Scientist: The target is fructose-2,6-bisphosphatase from Alphaproteobacteria: MRLIYFSHPEVVIDPAVPVPDWSLTAPGRARLAPLVALGWPGDGVRIVASPERKAQETAAALGRPFVTDPETGEIDRSSTGYLPAAEHERQADLLFAHPQDSANGWERAVDAQARMVAALARHGAGGDLLFVGHGAVGTLLWCHVSGRPIARAEDQPRGGCVWMAEGDQGGWRPLHPWRPVEALD

The starting antibody Fv, numbered sequentially along each chain (H: heavy, L: light, target residues unprefixed), is: VH: QVQLVQSGAEVKKPGSSVKVSCKASGYTFTKDAISWVRQAPGQGLEYLGYINPKLDATNYNEKFKGRVTITADKSTSTAYMELSSLRSEDTAVYYCARENDEDPDTGGIDVWGQGTMVTVSS VL: DVVMTQSPLSLPVTLGQPASISCRSSQSLVYWDGSTELNWFQQRPGQSPRRLIYKVSNRDSGVPDRFSGSGSGTDFTLKISRVEAEDVGVYYCMQDLRSPITFGQGTKLEIK

Co-folded model of the target and the binder:
């Protein structure tokens, strides 16, 4: 069976709004239209979305039934909230470089990976599966299914990317790492 | 009016340390970061690192890690950069600059201090 | 580190004529919100750097409209539509997406 992970596209960053409540940009939404036209991810693929607004909007735009798993949200970064681009990237570097540590109150990478692995265990018995979520936790799950150490080198190049694996609860085999949705068939 | 005022010029011997101060005014010190950039005579700009005073979070250019320490005193709205084990190659003008963290549309390094000349001579 | 490459490094210009400075990054500077983290600074002789342009094309407060920025991805340009005597100095592009922050080598603009 296939395991598919899809990260949300670009979001409106608003310092006055809590991070989980940020919405997709209009250009970000537009990137979904070719997938919808193709009927992606296909009939019979079960969809599990993160509870965060941007992931809910991404899943809803695909136009297929989905369920929400509250444990599939992005790294909890409520301790810092909004950070400018360069500062956010520095924090992300620390997250991946020191997976057992909390930098500035951010959720530890190992804890976020553990909850994503538990989510995969909850949903991974029922056939082909798509997670709709986020870059950091999506990368942490990728590191798990591919047998790679947690590292920033595994992170997505931008939002709106997909990785795939195949297998079952007995073991997952990576098919491809992060690719932009525009590079899919 | 945002202003960064740096300490005066320093003349140092190789192997010593220098500590440059950067006093901020005209904004809430803990809402924005302070970056440090240097410029050797006749050369370009080189980033040293930054501090976010709200988080007491630092990040350093790996080229200088182990020799540079950046700190902030919230009570005086002052950032400090200390460079240890000085070499003649460290002769430069050292700038502090505000990294505007509040507005994602206009953010980034926007205001610079006047610069502090550090001369390292044997 | 992201390498920022400017061209030309020396730019003699006749007063009143246009000037153009190229900057290329070794990596994409697009952030996950879709914005591009490329900036331009001017350093007049004997002065601290001054921000001209942020996020590719946005003029900073008080910057004359003869300055414009453009580009995408890894290729960027600063243009001055009509060079004035006060425009003499060194111009730097800078990326602030990836740590460490990196600058181009600088372009020295002179009136010939």
């Amino acid at each position: 069976m296939r395991l598919i992970y899809f990260s949300h596209p670009e979001v409106v960053i608003d310092p006055a709004v809590p991070v989980p409540d940020w919405s997709l940009t209009a250009p970000g939404r537009a990137r979904l239209a070719p997938l919808v036209a193709l009927g992606w991810p296909g009939d019979g693929v079960r969809i599990v979305a993160s509870p965060e607004r941007k992931a809910q909007e991404t899943a809803a735009a695909l136009g297929r039934p989905f369920v929400t798993d509250p444990e599939t949200g992005e790294i909890d970064r409520s301790s810092t909230g909004y950070l400018p681009a360069a500062e956010h990237e520095r924090q992300a570097d620390l997250l991946f470089a020191h997976p057992q540590d909390s930098a500035n109150g951010w959720e530890r990478a190992v804890d976020a990976q553990a909850r994503m692995v538990a989510a995969l265990a909850r949903h991974g018995a029922g056939g082909d599966l798509l997670f709709v979520g986020h870059g950091a936790v999506g990368t942490l799950l990728w590191c798990h299914v591919s047998g790679r150490p947690i590292a920033r080198a595994e992170d997505q190049p931008r939002g709106g990317c997909v990785w795939m694996a195949e297998g079952d609860q007995g073991g997952w085999r990576p098919l491809h790492p992060w690719r932009p949705v525009e590079a899919l068939d | 009016q945002v202003q960064l005022v740096q300490s005066g010029a320093e003349v140092k011997k190789p192997g010593s340390s220098v500590k440059v101060s950067c006093k901020a005014s005209g904004y809430t010190f803990t809402k924005d970061a302070i970056s440090w950039v240097r410029q050797a005579p006749g050369q370009g700009l080189e980033y040293l690192g930054y501090i976010n005073p709200k988080l007491d979070a630092t990040n350093y250019n790996e080229k200088f890690k182990g020799r540079v320490t950046i700190t902030a005193d919230k009570s005086t709205s002052t950032a400090y950069m200390e460079l240890s084990s000085l070499r003649s190659e460290d002769t430069a003008v050292y700038y502090c600059a505000r990294e505007n963290d509040e507005d994602p549309d206009t953010g980034g390094i926007d205001v610079w201090g006047q610069g502090t000349m550090v001369t390292v001579s044997s | 580190d992201v390498v920022m490459t400017q061209s030309p490094l020396s730019l003699p210009v006749t007063l009143g004529q246009p000037a153009s400075i190229s900057c290329r990054s070794s990596q994409s500077l697009v952030y996950w919100d879709g914005s591009t983290e490329l900036n331009w600074f001017q350093q007049r002789p004997g002065q601290s750097p001054r921000r001209l342009i942020y996020k590719v094309s946005n003029r900073d407060s008080g910057v004359p409209d003869r300055f414009s920025g453009s580009g995408s991805g890894t290729d960027f340009t600063l243009k001055i539509s009509r060079v004035e005597a006060e425009d003499v100095g060194v111009y730097y592009c800078m990326q602030d997406l990836r740590s460490p922050i990196t600058f181009g080598q600088g372009t020295k603009l002179e009136i010939k």

Colleague: All structures and binding outcomes here are computed rather than measured.

Scientist: Does L:W32D hurt or help predicted binding?

Colleague: It helps greatly and becomes the baseline. In CDR-L1, the tryptophan rests against His8, Val11, Trp22 and His88. Aspartate trades those contacts for a backbone-to-backbone hydrogen bond with Val11. Shedding bulk may let the loop settle against the target, outweighing the like charge of nearby Glu89.

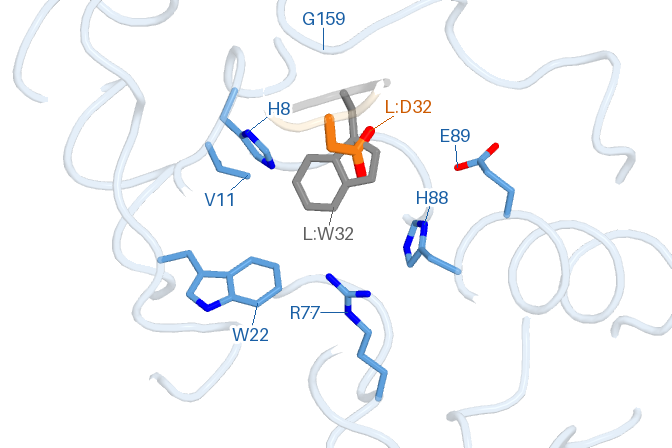
L:W32D near Val11, Trp22, His88 and Glu89, with the old side chain gray, the new one orange and target residues blue. Here and below, any dashes link polar atoms that lie close in one sampled model; a bond that most other predictions lack is treated as absent in the text.

Scientist: Would you expect H:Y50D+L:D32Y+L:R98N to destabilise the complex?

Colleague: Yes, it is likely destabilised, so the baseline stays. In CDR-H2, H:Asp50 replaces tyrosine's packing against Glu87 and Arg90 with a salt bridge to Arg90. L:Tyr32 keeps the Val11 backbone bond, adds packing and hydrogen-bonds to Arg77. In CDR-L3, L:Asn98 loses the salt bridge to Glu89. That loss may matter, but this round cannot separate the mutations.

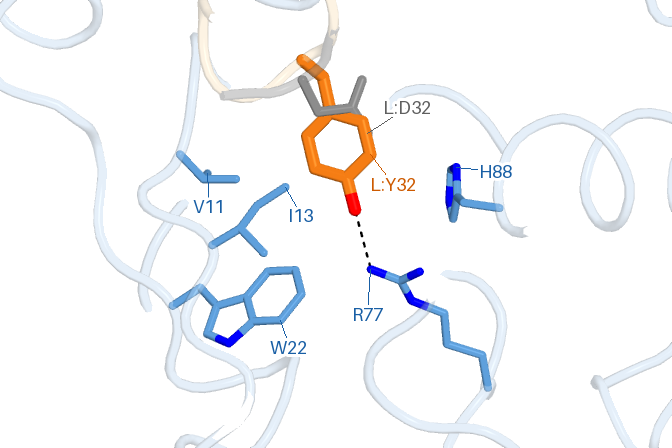
L:D32Y with Val11, Ile13, Trp22, Arg77 and His88.

Scientist: Is predicted binding lower or higher after H:A57F+L:L29V+L:E37Y?

Colleague: Higher, and all three join the baseline. In CDR-H2, H:Ala57 only grazes Asn104, whereas phenylalanine lies against Glu87. Neither L:Leu29 nor L:Val29 makes lasting target contact. L:Tyr37 touches Ala85 as glutamate does, and L:Leu97 now reaches Ala85 too, while H:Pro104 leaves Tyr82. Added aromatic surface against the target's helix could explain the gain, though no single mutation can be credited.

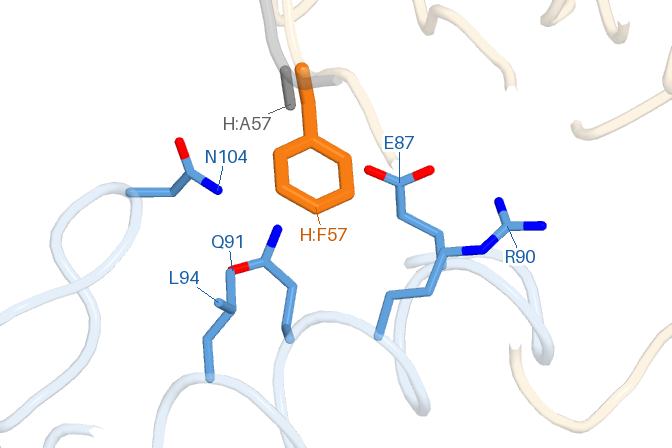
H:A57F with Glu87, Arg90 and Asn104.

Scientist: Should the L:D32W+L:Y37E+L:S99D variant bind less or more avidly than the baseline?

Colleague: Far less avidly, by prediction, so it is dropped. Restoring L:Trp32 sacrifices the Val11 backbone bond, while L:Glu37 still touches Ala85. In CDR-L3, L:Ser99 only brushes Arg90 and Asp93; aspartate leans on Arg90 but brings negative charge near Asp93. The first round makes tryptophan a likely contributor, and repulsion may add to the cost.

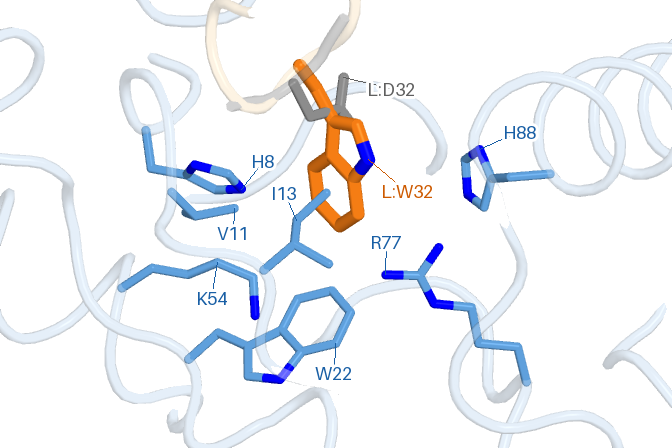
L:D32W with His8, Val11, Trp22 and Arg77.

Scientist: Does H:D101N hurt or help?

Colleague: Neither: predicted binding is about the same, and the baseline keeps aspartate. Both versions of this CDR-H3 residue sit against Pro84. Asparagine turns a like-charge encounter with Glu87 into a hydrogen bond. That looks favorable, so the contacts don't explain the lack of gain.

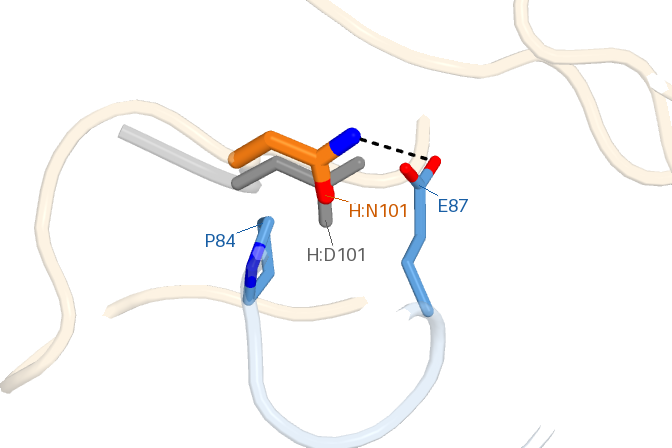
H:D101N with Pro84 and Glu87.

Scientist: Would you expect L:I101F to destabilise the complex?

Colleague: No, stability likely stays about the same, and isoleucine is retained. In CDR-L3 it scarcely reaches Arg90, whereas phenylalanine meets Ala86. There seems to be room for a ring, but little reward.

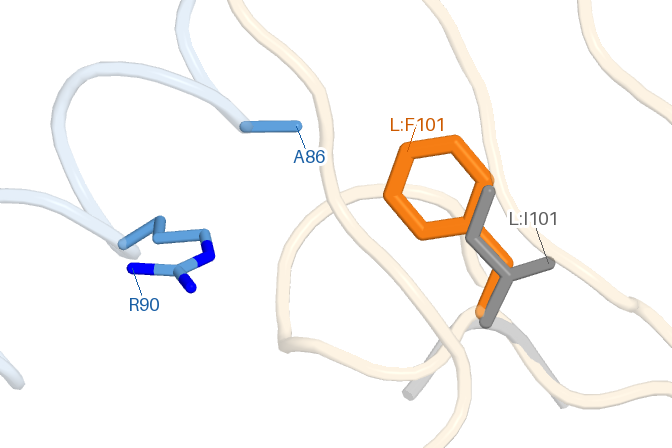
L:I101F with Ala86 and Arg90.

Scientist: Is modelled binding lower or higher after L:D32Y alone?

Colleague: Lower, so aspartate stays. Tyrosine preserves the Val11 backbone bond, removes the like charge near Glu89 and contacts His88, while H:Pro104 picks up Ile13. Those contacts don't account for the decline. Taken with tryptophan, the result suggests that large aromatics suit this position poorly.

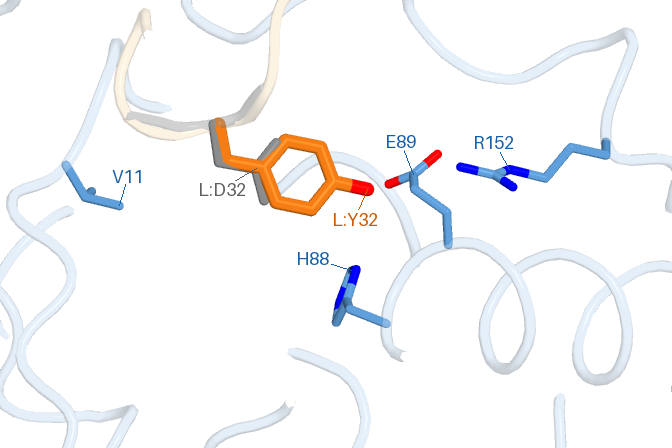
L:D32Y with Val11, His88 and Glu89.

Scientist: Is the H:N52F variant expected to bind less or more avidly?

Colleague: Far less avidly in the prediction, so it is discarded. H:Asn52 in CDR-H2 nestles against Glu87. The variant cannot be placed reliably on the target, so its contacts are unknown. A bulky nonpolar ring may not fit where the small amide meets the glutamate.

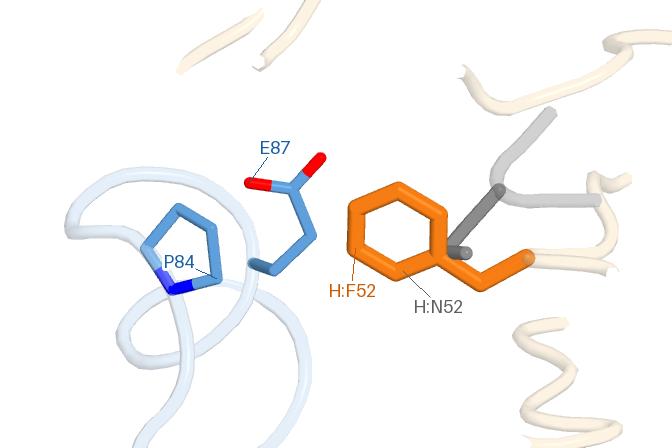
H:N52F with Pro84 and Glu87.

Scientist: Does H:N59D+L:D33K+L:R98H hurt or help?

Colleague: It hurts predicted binding badly, and the baseline stands. The antibody shifts. In CDR-H2, H:Asp59 contacts Leu94 instead of Arg90. In CDR-L1, L:Lys33 leaves Ile13 and lies against the similarly charged Arg158. L:His98 exchanges the Glu89 salt bridge for a hydrogen bond to Asp93. H:Tyr50, H:Pro104 and L:Tyr31 also lose packing, so the damage appears widespread and cannot be assigned to one mutation.

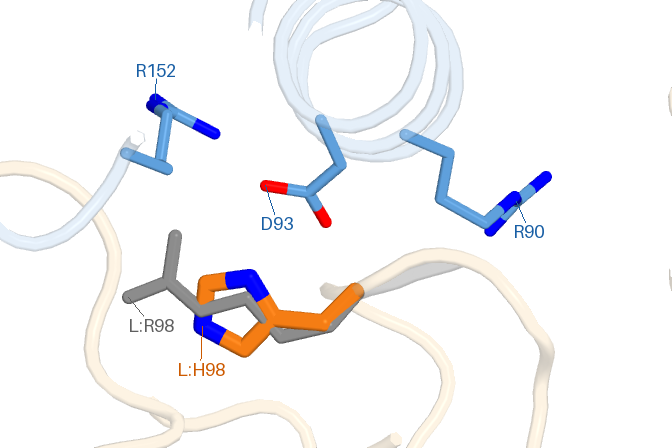
L:R98H with Arg90, Asp93 and Arg152, the old binder overlaid on the new pose.

Scientist: Would you expect L:D33I to destabilise the complex?

Colleague: Yes, likely severely, so it is not kept. Aspartate rests on Ile13, but isoleucine meets Arg158 in a shifted pose. L:Tyr31 loses Ile13, H:Pro104 loses Pro15 and H:Asn59 loses its packing against Arg90, while L:Asp32 approaches the negative Glu10. New heavy-chain hydrogen bonds to Asn104 and His98 apparently don't compensate. L:Asp33 may help hold the antibody's orientation.

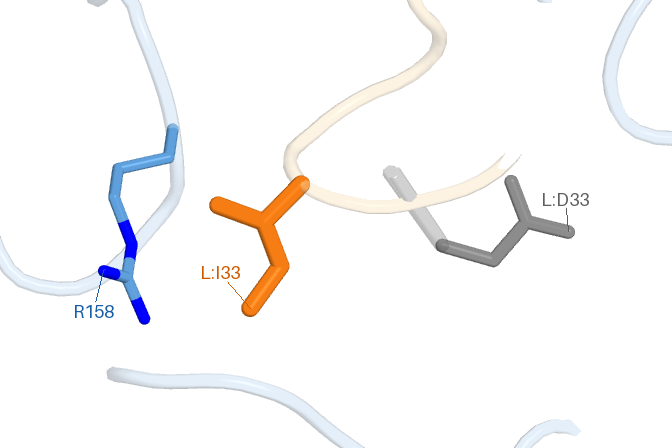
L:D33I with Arg158, the old binder overlaid on the new pose.

Scientist: Is predicted binding lower or higher after L:Y37T?

Colleague: Lower, so tyrosine remains. This CDR-L1 ring lies against Ala85, whereas threonine makes no persistent contact. Since glutamate also reaches Ala85, threonine is probably too short.

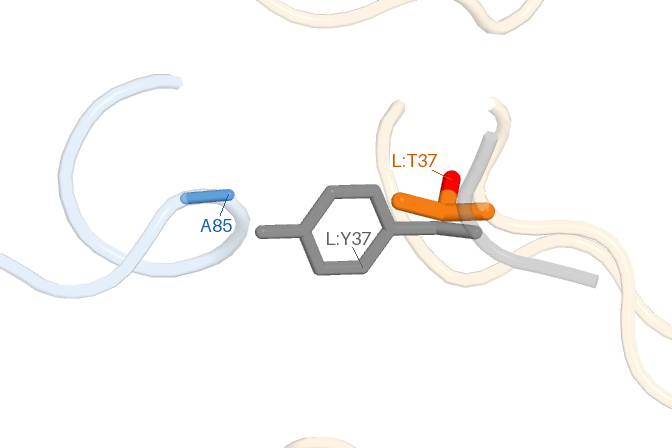
L:Y37T with Ala85.

Scientist: Should H:E102A+L:D33L+L:D96E bind less or more avidly than the baseline?

Colleague: Less avidly, as modelled, and none is carried forward. Neither H:Glu102 nor H:Ala102 in CDR-H3 engages the target steadily. In CDR-L3, L:Asp96 skims Ala86, while L:Glu96 forms a backbone hydrogen bond to Arg90. L:Leu33 moves from Ile13 to Arg158 as the pose shifts, and H:Tyr50 and H:Pro104 lose packing against Arg90 and Pro15, respectively. The resemblance to L:D33I suggests that losing L:Asp33 contributes.

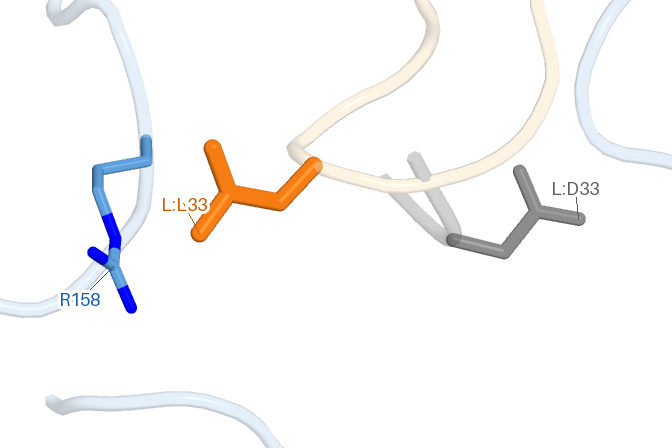
L:D33L with Arg158, the old binder overlaid on the new pose.

Scientist: Does H:P104E+L:D33L+L:L97N hurt or help?

Colleague: It greatly hurts predicted binding, leaving the baseline unchanged. There, H:Pro104 in CDR-H3 touches Pro15, L:Asp33 touches Ile13, and L:Leu97 in CDR-L3 covers Ala85 and Glu89. The variant has no trustworthy pose to compare. Making two nonpolar contact residues polar could compound the loss of L:Asp33, but that is conjecture.

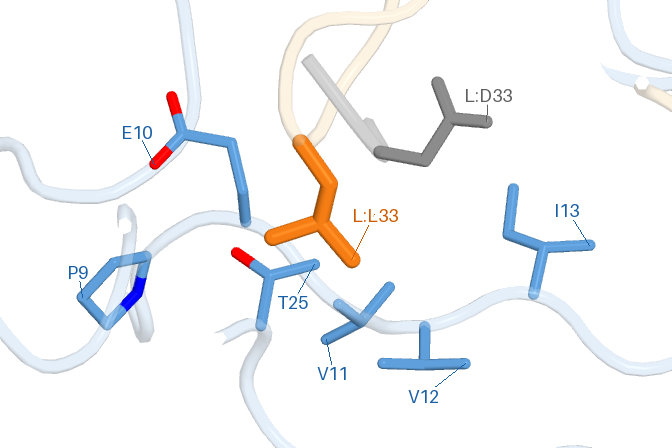
L:D33L with Glu10, Val11 and Ile13, the variant overlaid on the earlier design's pose.

Scientist: Would you expect H:Y50K to destabilise the complex?

Colleague: Yes, it is likely strongly destabilised, so tyrosine stays. In the baseline, H:Tyr50 hydrogen-bonds to Glu87 and Arg90 and lies against Arg90. Lysine offers a salt bridge to Glu87, and H:Asn59 gains a hydrogen bond to Arg90. A charge pair seems a poor substitute for a ring that engages both residues, which also fits the round containing H:Y50D.

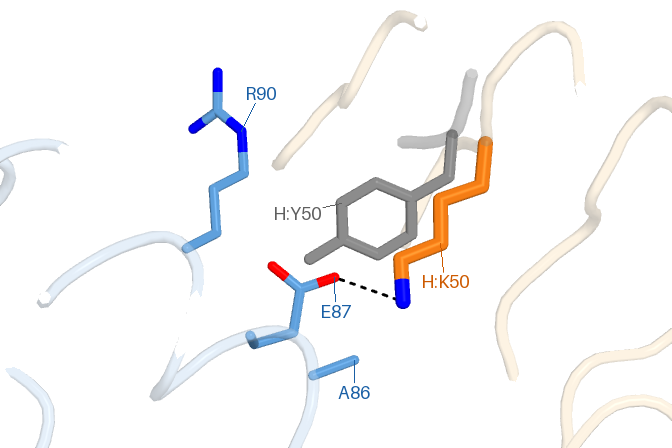
H:Y50K with Ala86, Glu87 and Arg90.

Scientist: Which design is best overall?

Colleague: The one carrying H:A57F+L:L29V+L:W32D+L:E37Y, predicted to bind far better than the start, with a confidently modelled interface: VH: QVQLVQSGAEVKKPGSSVKVSCKASGYTFTKDAISWVRQAPGQGLEYLGYINPKLDFTNYNEKFKGRVTITADKSTSTAYMELSSLRSEDTAVYYCARENDEDPDTGGIDVWGQGTMVTVSS VL: DVVMTQSPLSLPVTLGQPASISCRSSQSVVYDDGSTYLNWFQQRPGQSPRRLIYKVSNRDSGVPDRFSGSGSGTDFTLKISRVEAEDVGVYYCMQDLRSPITFGQGTKLEIK

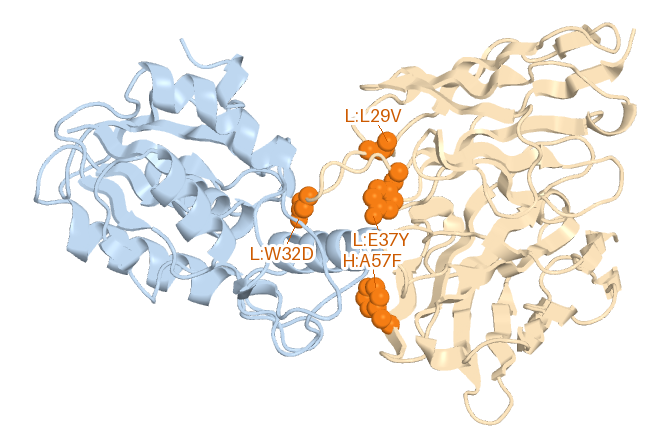
The final complex, with the target pale blue, the binder pale orange and side chains that differ from the start as orange spheres.

Scientist: What does this target want from a binder?

Colleague: Along the helix from Ala85 to Arg90, the predictions favor packing combined with polar contacts. H:Tyr50 engages Glu87 and Arg90, compact H:Asn52 adjoins Glu87, and L:Tyr37 is long enough to reach Ala85. H:Phe57, L:Tyr31 and L:Leu97 add packing, with salt bridges from H:Glu99 to Arg90 and L:Arg98 to Glu89, though none of these is tested alone.

At the loop from Val11 to Pro15, they favor small, acidic L:Asp32 and L:Asp33, with H:Pro104 against Pro15. They disfavor large aromatics in place of L:Asp32 or H:Asn52, a charge in place of H:Tyr50, a short side chain in place of L:Tyr37, and a hydrophobic or perhaps positive residue in place of L:Asp33. Preserving the pose appears to matter more than adding contacts.